Scientist: This site on the HTH crp-type domain-containing protein from Scardovia inopinata mixes polar helix residues, oily strand side chains and scattered charges. How can a nanobody cover the oily parts while satisfying the polar ones?

The target is MPKVEDRLTAFFTDLANKNQSSRVHLPISLSELASYLGTSPETLSRQMTLAAQEGRIIKLGRGNYQVKR

The starting nanobody is QVQLVESGGGLVQAGGSLRLSCAASGLTSSIIVMGWFRQAPGKEREFVAAITNRDRINYADSVKGRFTISRDNSKNTQYLQMNSLKPEDTAVYYCAADVYDGGSDDPGPTYWGQGTQVTVSS

Folding the sequences together gives this model.
Amino acid sequence: MPKVEDRLTAFFTDLANKNQSSRVHLPISLSELASYLGTSPETLSRQMTLAAQEGRIIKLGRGNYQVKR
Amino acid sequence: QVQLVESGGGLVQAGGSLRLSCAASGLTSSIIVMGWFRQAPGKEREFVAAITNRDRINYADSVKGRFTISRDNSKNTQYLQMNSLKPEDTAVYYCAADVYDGGSDDPGPTYWGQGTQVTVSS
């Protein structure tokens, strides 16, 4: 099973590809995303923080993100 | 618990340069990303540039090659060097900071400065 980090990255990449844009709107809550990815909300929170620190996502507000492709 | 103070805005002729500063105070160790957004009259606020606590840098396409973001860790201050300014860069520029959080449902920068006006005349 891929690591949560990899599953999270794949999720945002797929969302950006479906939108044909690096700017994406997360269509579910973070707790729902944690369930979807098969992880805890706490683990997802840490992985989202790491993704932001590494510049893989930029938080734009109101559930919007810029995804580094 | 974090305060952000911008400075360096003003009036400049097209082709000119300005340097914006944003000094952070308070619980600055919690900051993971600092950056700049701007808002022109009648337009949505837009992302300009960001620098992370791991020195990863991102720019909006409209400013890439003209703007440079940097930081001075010893002063908890970030800078935006704006070169080759165009009238289209006219906006209020906001410093923003994102912090460690516990899984907010409305993810976005947690703290904002009051904004500094940049006006580029032709």
């Amino acid at each position: 099973m891929p690591k949560v980090e990899d599953r999270l990255t794949a999720f945002f990449t797929d969302l950006a590809n479906k939108n044909q844009s690096s700017r994406v709107h997360l269509p579910i809550s973070l707790s729902e995303l944690a369930s979807y990815l098969g992880t805890s909300p706490e683990t997802l929170s840490r992985q989202m923080t790491l993704a932001a620190q590494e510049g893989r996502i930029i938080k734009l507000g109101r559930g919007n993100y810029q995804v580094k492709r | 618990q974090v305060q952000l103070v911008e400075s360096g805005g003003g009036l400049v002729q097209a082709g000119g340069s300005l340097r914006l500063s944003c000094a952070a105070s308070g619980l600055t160790s919690s900051i993971i990303v600092m950056g700049w957004f701007r808002q022109a009259p009648g337009k949505e606020r837009e992302f300009v540039a960001a620098i992370t606590n791991r020195d990863r840098i991102n720019y909006a396409d409209s400013v890439k090659g003209r703007f440079t973001i940097s930081r001075d860790n010893s002063k908890n201050t970030q800078y935006l060097q704006m070169n080759s300014l165009k009238p289209e860069d006219t906006a209020v520029y906001y410093c923003a900071a994102d912090v460690y959080d516990g899984g907010s449902d409305d993810p976005g920068p947690t703290y904002w400065g009051q904004g500094t006006q940049v006006t580029v005349s032709s």

Colleague: The structures and binding effects are all model predictions, so experiments might show something different. Numbering is sequential along each chain, and residues are the binder's unless marked as the target's. Framework F37 and F47 initially cover target L60, CDR2 meets the helix carrying target Q53 and E54, and CDR3 reaches target K59.

Scientist: The first step is R54S in CDR2, where arginine lies against target Q53 and forms a salt bridge with target E54. What happens?

Colleague: It is predicted to weaken binding sharply, and no reliable pose emerges. Serine is short and neutral, so the starting design may depend on arginine's reach or charge.

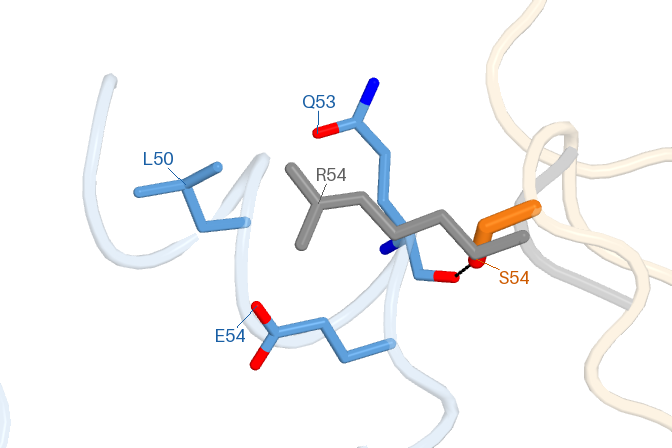
R54S beside target L50, Q53 and E54, with the old side chain gray, the new one orange and target residues blue. Here and below, any dashes link polar atoms that lie close in one sampled model; the text goes by what most predictions agree on, which may be fewer bonds.

Scientist: What about S104D in CDR3? That serine only grazes target L30.

Colleague: Predicted binding is essentially unchanged. Aspartate makes no lasting contact, so its charge probably matters little here.

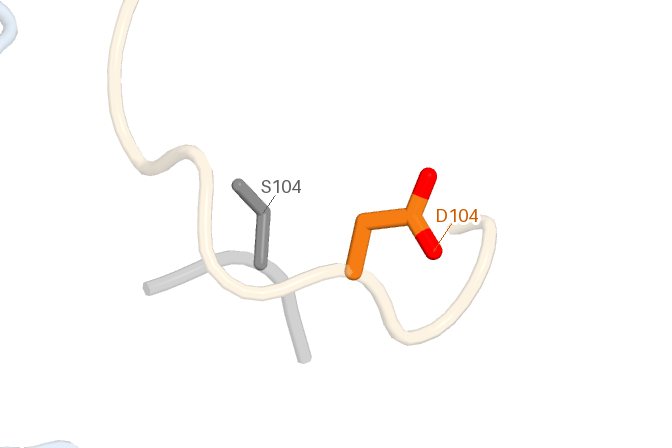
S104D, with no target residue near enough to draw.

Scientist: N58 in CDR2 rests on target I58. How does N58Y fare?

Colleague: That variant is far less likely to bind, by the model, and its placement is uncertain. The ring may be too bulky for this spot.

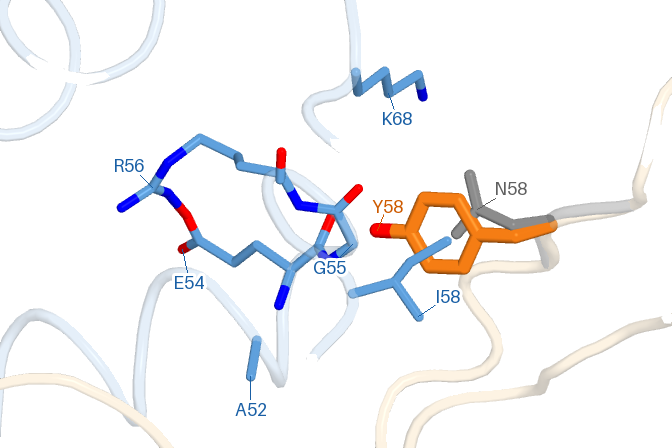
N58Y near target G55, I58 and K68.

Scientist: D105K reverses a CDR3 charge that brushes target S29 and L30. Does it matter?

Colleague: It is expected to hurt. Lysine finds no steady partner, although D106 gains a salt bridge with target K59. The contacts don't explain the loss.

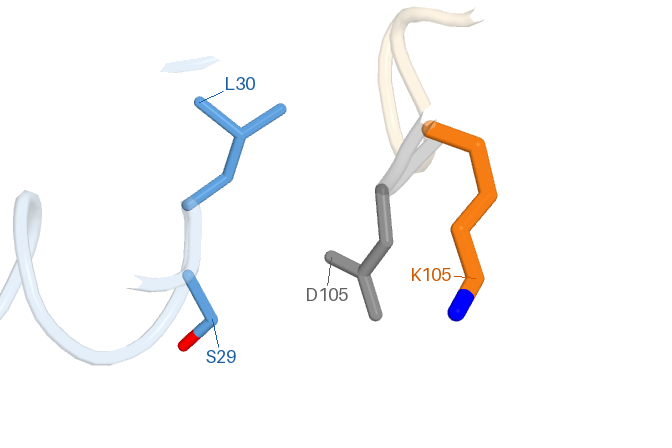
D105K with target S29 and L30.

Scientist: And R54P, replacing the arginine that meets target Q53 and E54?

Colleague: It is predicted to destabilize the complex severely, leaving no dependable pose. Proline cannot form the salt bridge and may also distort the loop.

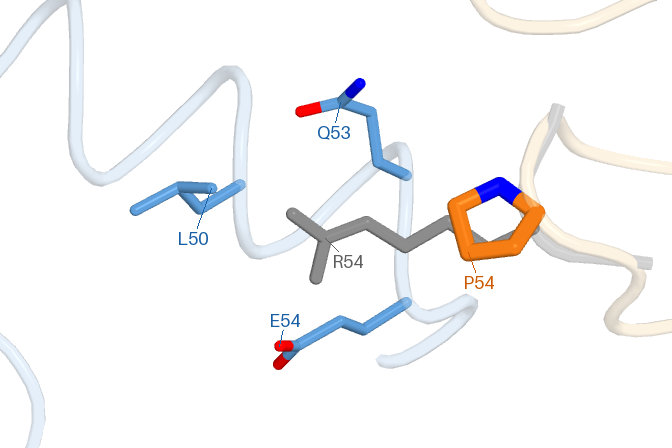
R54P beside target L50, Q53 and E54.

Scientist: R54Y + G103E changes that arginine again, along with a CDR3 glycine whose backbone hydrogen-bonds to target S45. The result?

Colleague: The pair is expected to hurt badly, and the binder has no clear placement. Losing arginine could suffice, but glutamate's share is unknown.

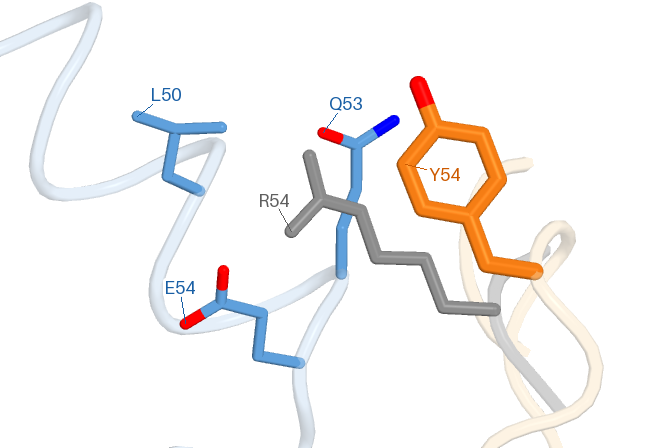
R54Y beside target L50, Q53 and E54.

Scientist: R56 in CDR2 lies against target E54. What does R56Y do?

Colleague: It is predicted to strengthen binding and becomes the current lead. Tyrosine still rests on target E54. N58 and the Y59 backbone gain hydrogen bonds to target Q66, and D61 gains one to target S22, while V33 leaves target A52. The ring may seat CDR2 better along the target strand.

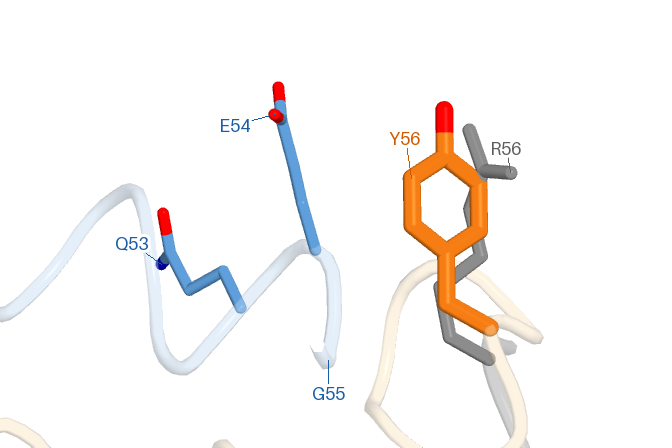
R56Y with target Q53, E54 and G55.

Scientist: Then Y56L + G103N, where tyrosine covers target E54 and glycine now just skims target S45?

Colleague: Together they are predicted to diminish binding greatly. Both new residues keep those contacts, so the contacts offer no explanation, and neither edit can be singled out.

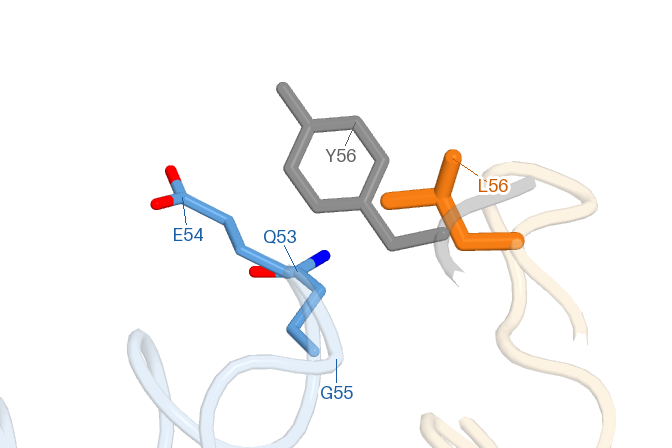
Y56L with target Q53, E54 and G55.

Scientist: What if Y56Q alone replaces the ring over target E54?

Colleague: That is expected to hurt. Glutamine still reaches target E54, but a flexible polar chain may fit less well.

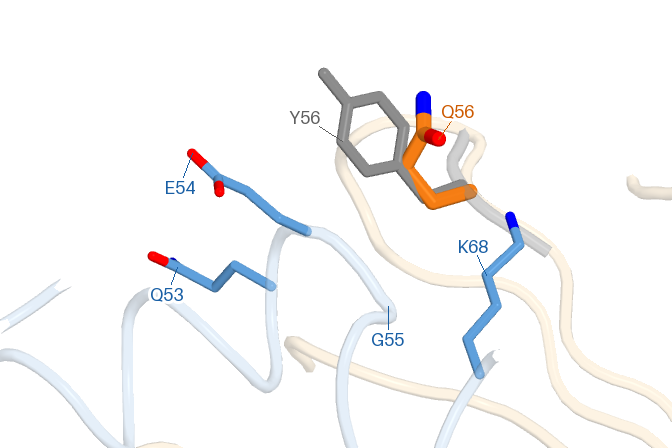
Y56Q with target Q53, E54, G55 and K68.

Scientist: Consider Y59S + D98Q. The Y59 backbone bonds to target Q66, and D98 in CDR3 forms a salt bridge with target K59.

Colleague: The pair is predicted to boost binding, so both edits enter the current lead. Serine keeps the backbone bond, which needs no particular side chain. Q98 only brushes target I58 and K59, while D101 takes over the salt bridge. V33 meets target I58 as F47 and A50 leave it, and D61 bonds to the backbone of target S22. This rearrangement may underlie the gain, but neither edit gets sole credit.

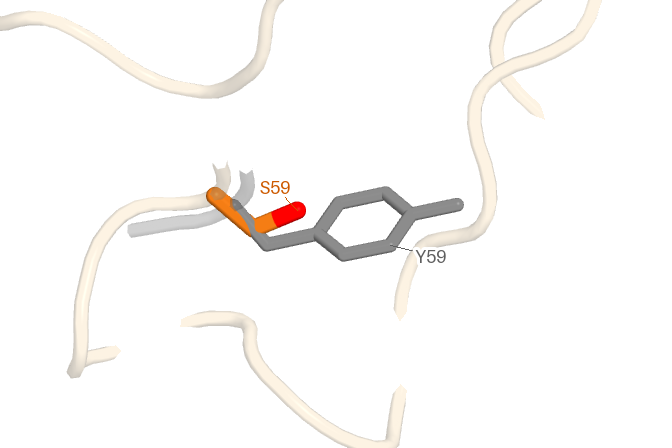
Y59S, with no target residue near enough to draw.

Scientist: Y56R would restore arginine where tyrosine lies on target E54. How does that go?

Colleague: It is predicted to weaken binding greatly. Arginine forms a salt bridge with target E54, but the pose shifts: F47 trades target L60 for target I58, N58 leaves target I58, and I57 loses its backbone bond to target K68. The charge pair apparently cannot repay those losses.

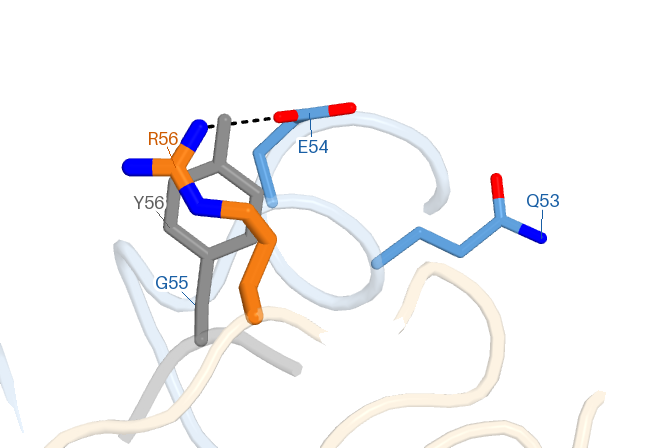
Y56R with target Q53, E54 and G55.

Scientist: P109 in CDR3 has only glancing contact with target K59 and L60. What about P109F?

Colleague: It is predicted to stabilize the complex and joins the current lead. Phenylalanine settles against target I58, plausibly shielding that oily side chain from water. D106 now leans on target K59, although D101 loses its salt bridge and G102 its backbone bond to target S45.

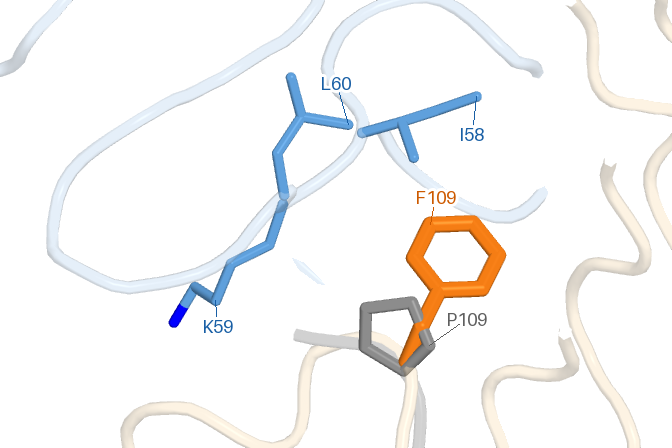
P109F with target I58, K59 and L60.

Scientist: R54N + G108D alters the arginine on target Q53 and E54, plus a CDR3 glycine that grazes target K59. What follows?

Colleague: Predicted binding holds about level, so the current lead stays. Asparagine merely brushes target Q53, while aspartate lies against target K59. The S104 backbone bonds to target S45, and P107 meets target T49. These contacts may compensate, or this lead may need arginine less.

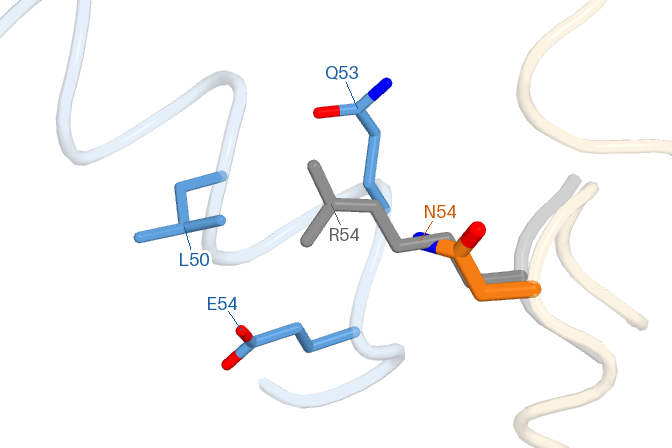
R54N beside target L50, Q53 and E54.

Scientist: And G108Y alone, at that glycine beside target K59?

Colleague: It is expected neither to help nor to hurt. Tyrosine covers target K59, R54 hydrogen-bonds to target Q53, and P107 meets target T49. Extra contacts need not improve predicted affinity.

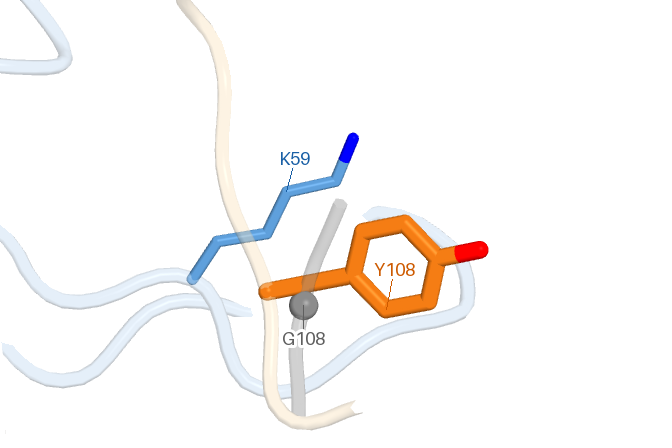
G108Y with target K59.

Scientist: Y56W + D106Y enlarges the residues resting on target E54 and K59, respectively. With what effect?

Colleague: This variant is less likely to bind, by the model. Tryptophan stays on target E54. Y106 spreads over target M48, A52 and K59, making a backbone bond to the last, and F109 reaches target L60. Bulk or the lost negative charge might outweigh that coverage, but the edits can't be separated.

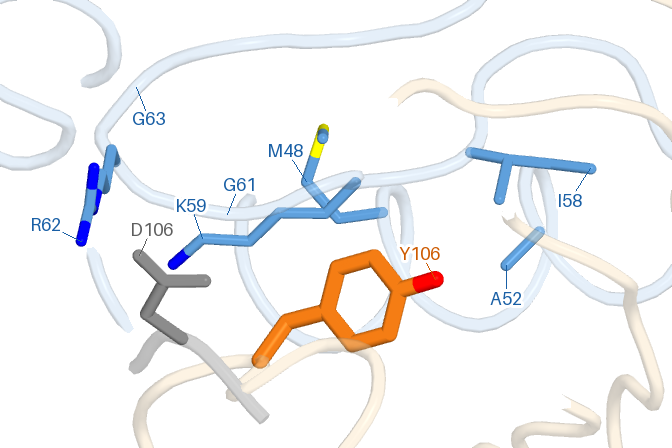
D106Y with target M48, A52 and K59.

Scientist: How about T52L + D106E? T52 in CDR2 touches target Q53 and hydrogen-bonds to its backbone, while D106 leans on target K59.

Colleague: The pair is predicted to destabilize the complex badly, with no trustworthy pose. Leucine lacks threonine's hydroxyl and could crowd the helix, though the longer acid may contribute.

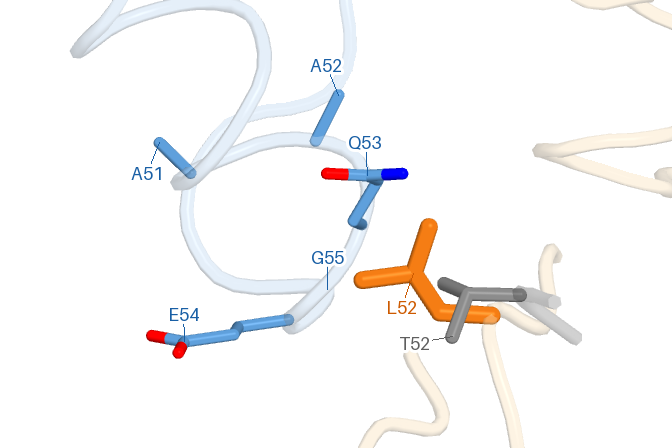
T52L near target A52, Q53 and E54.

Scientist: D105 now skims target K59. What does D105V do?

Colleague: Predicted binding hardly moves. Valine just grazes target S45, suggesting this lead doesn't need an acid there.

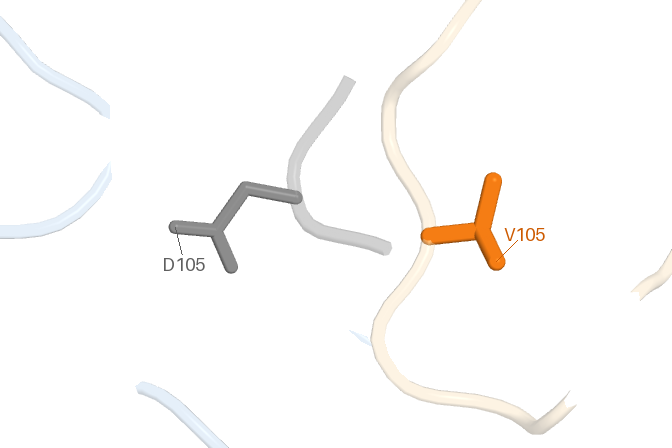
D105V, with no target residue near enough to draw.

Scientist: R54H + Y56A replaces the arginine on target Q53 and E54 and the tyrosine on target E54. How does it compare?

Colleague: It is about as likely to bind as the current lead, by the model. Histidine touches target Q53 without the salt bridge, and alanine still meets target E54. Neither the bridge nor the tyrosine seems indispensable in this combination.

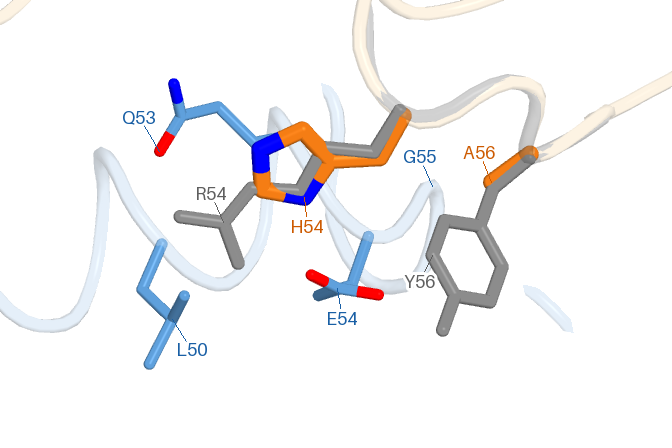
R54H + Y56A with target L50, Q53, E54 and G55.

Scientist: And Y56F, removing the hydroxyl from the ring on target E54?

Colleague: No real change in binding is predicted, and tyrosine stays. Phenylalanine makes the same contact, so the hydroxyl probably adds little.

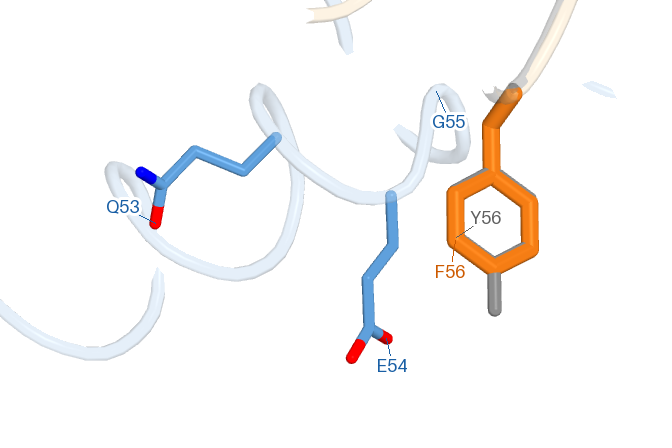
Y56F with target Q53, E54 and G55.

Scientist: Which design is best overall?

Colleague: The one carrying R56Y + Y59S + D98Q + P109F. It is far more likely to bind than the start, by the model, and its interface is confidently predicted.

Its sequence is QVQLVESGGGLVQAGGSLRLSCAASGLTSSIIVMGWFRQAPGKEREFVAAITNRDYINSADSVKGRFTISRDNSKNTQYLQMNSLKPEDTAVYYCAAQVYDGGSDDPGFTYWGQGTQVTVSS

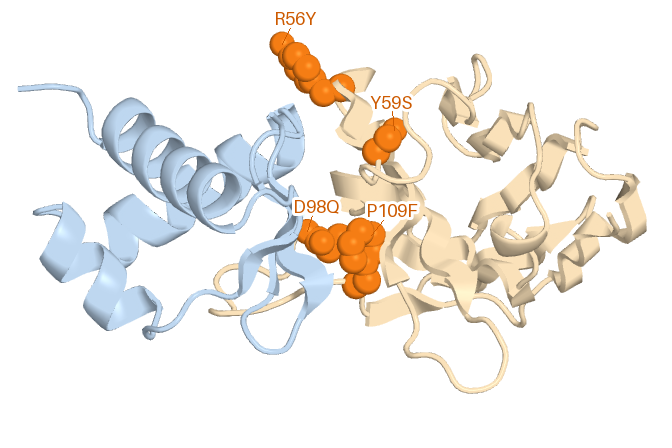
The final complex, with the target pale blue, the binder pale orange and the changed side chains as orange spheres.

Scientist: So what does this target want?

Colleague: The predictions favor aromatic cover for its oily strand: F37 and F47 on target L60, and F109 on target I58. At the helix, they favor small, hydrogen-bonding T52 against target Q53, and tyrosine or phenylalanine at 56 over target E54, although alanine passes alongside H54. R54 is the safest choice, its salt bridge apparently mattering most in the starting design.

Polar contacts complete the modelled interface. The backbones of I57 and S59 bond to target K68 and Q66, respectively, compact N58 to target G55 and Q66, and Q98 to the backbone of target K59. Acidic D61 meets target S22 and R69.

The predictions argue against tyrosine at 58, arginine or glutamine at 56, lysine at 105 and, in the starting design, serine or proline at 54. They favor preserving how CDR2 sits on the target over simply adding salt bridges or bulk.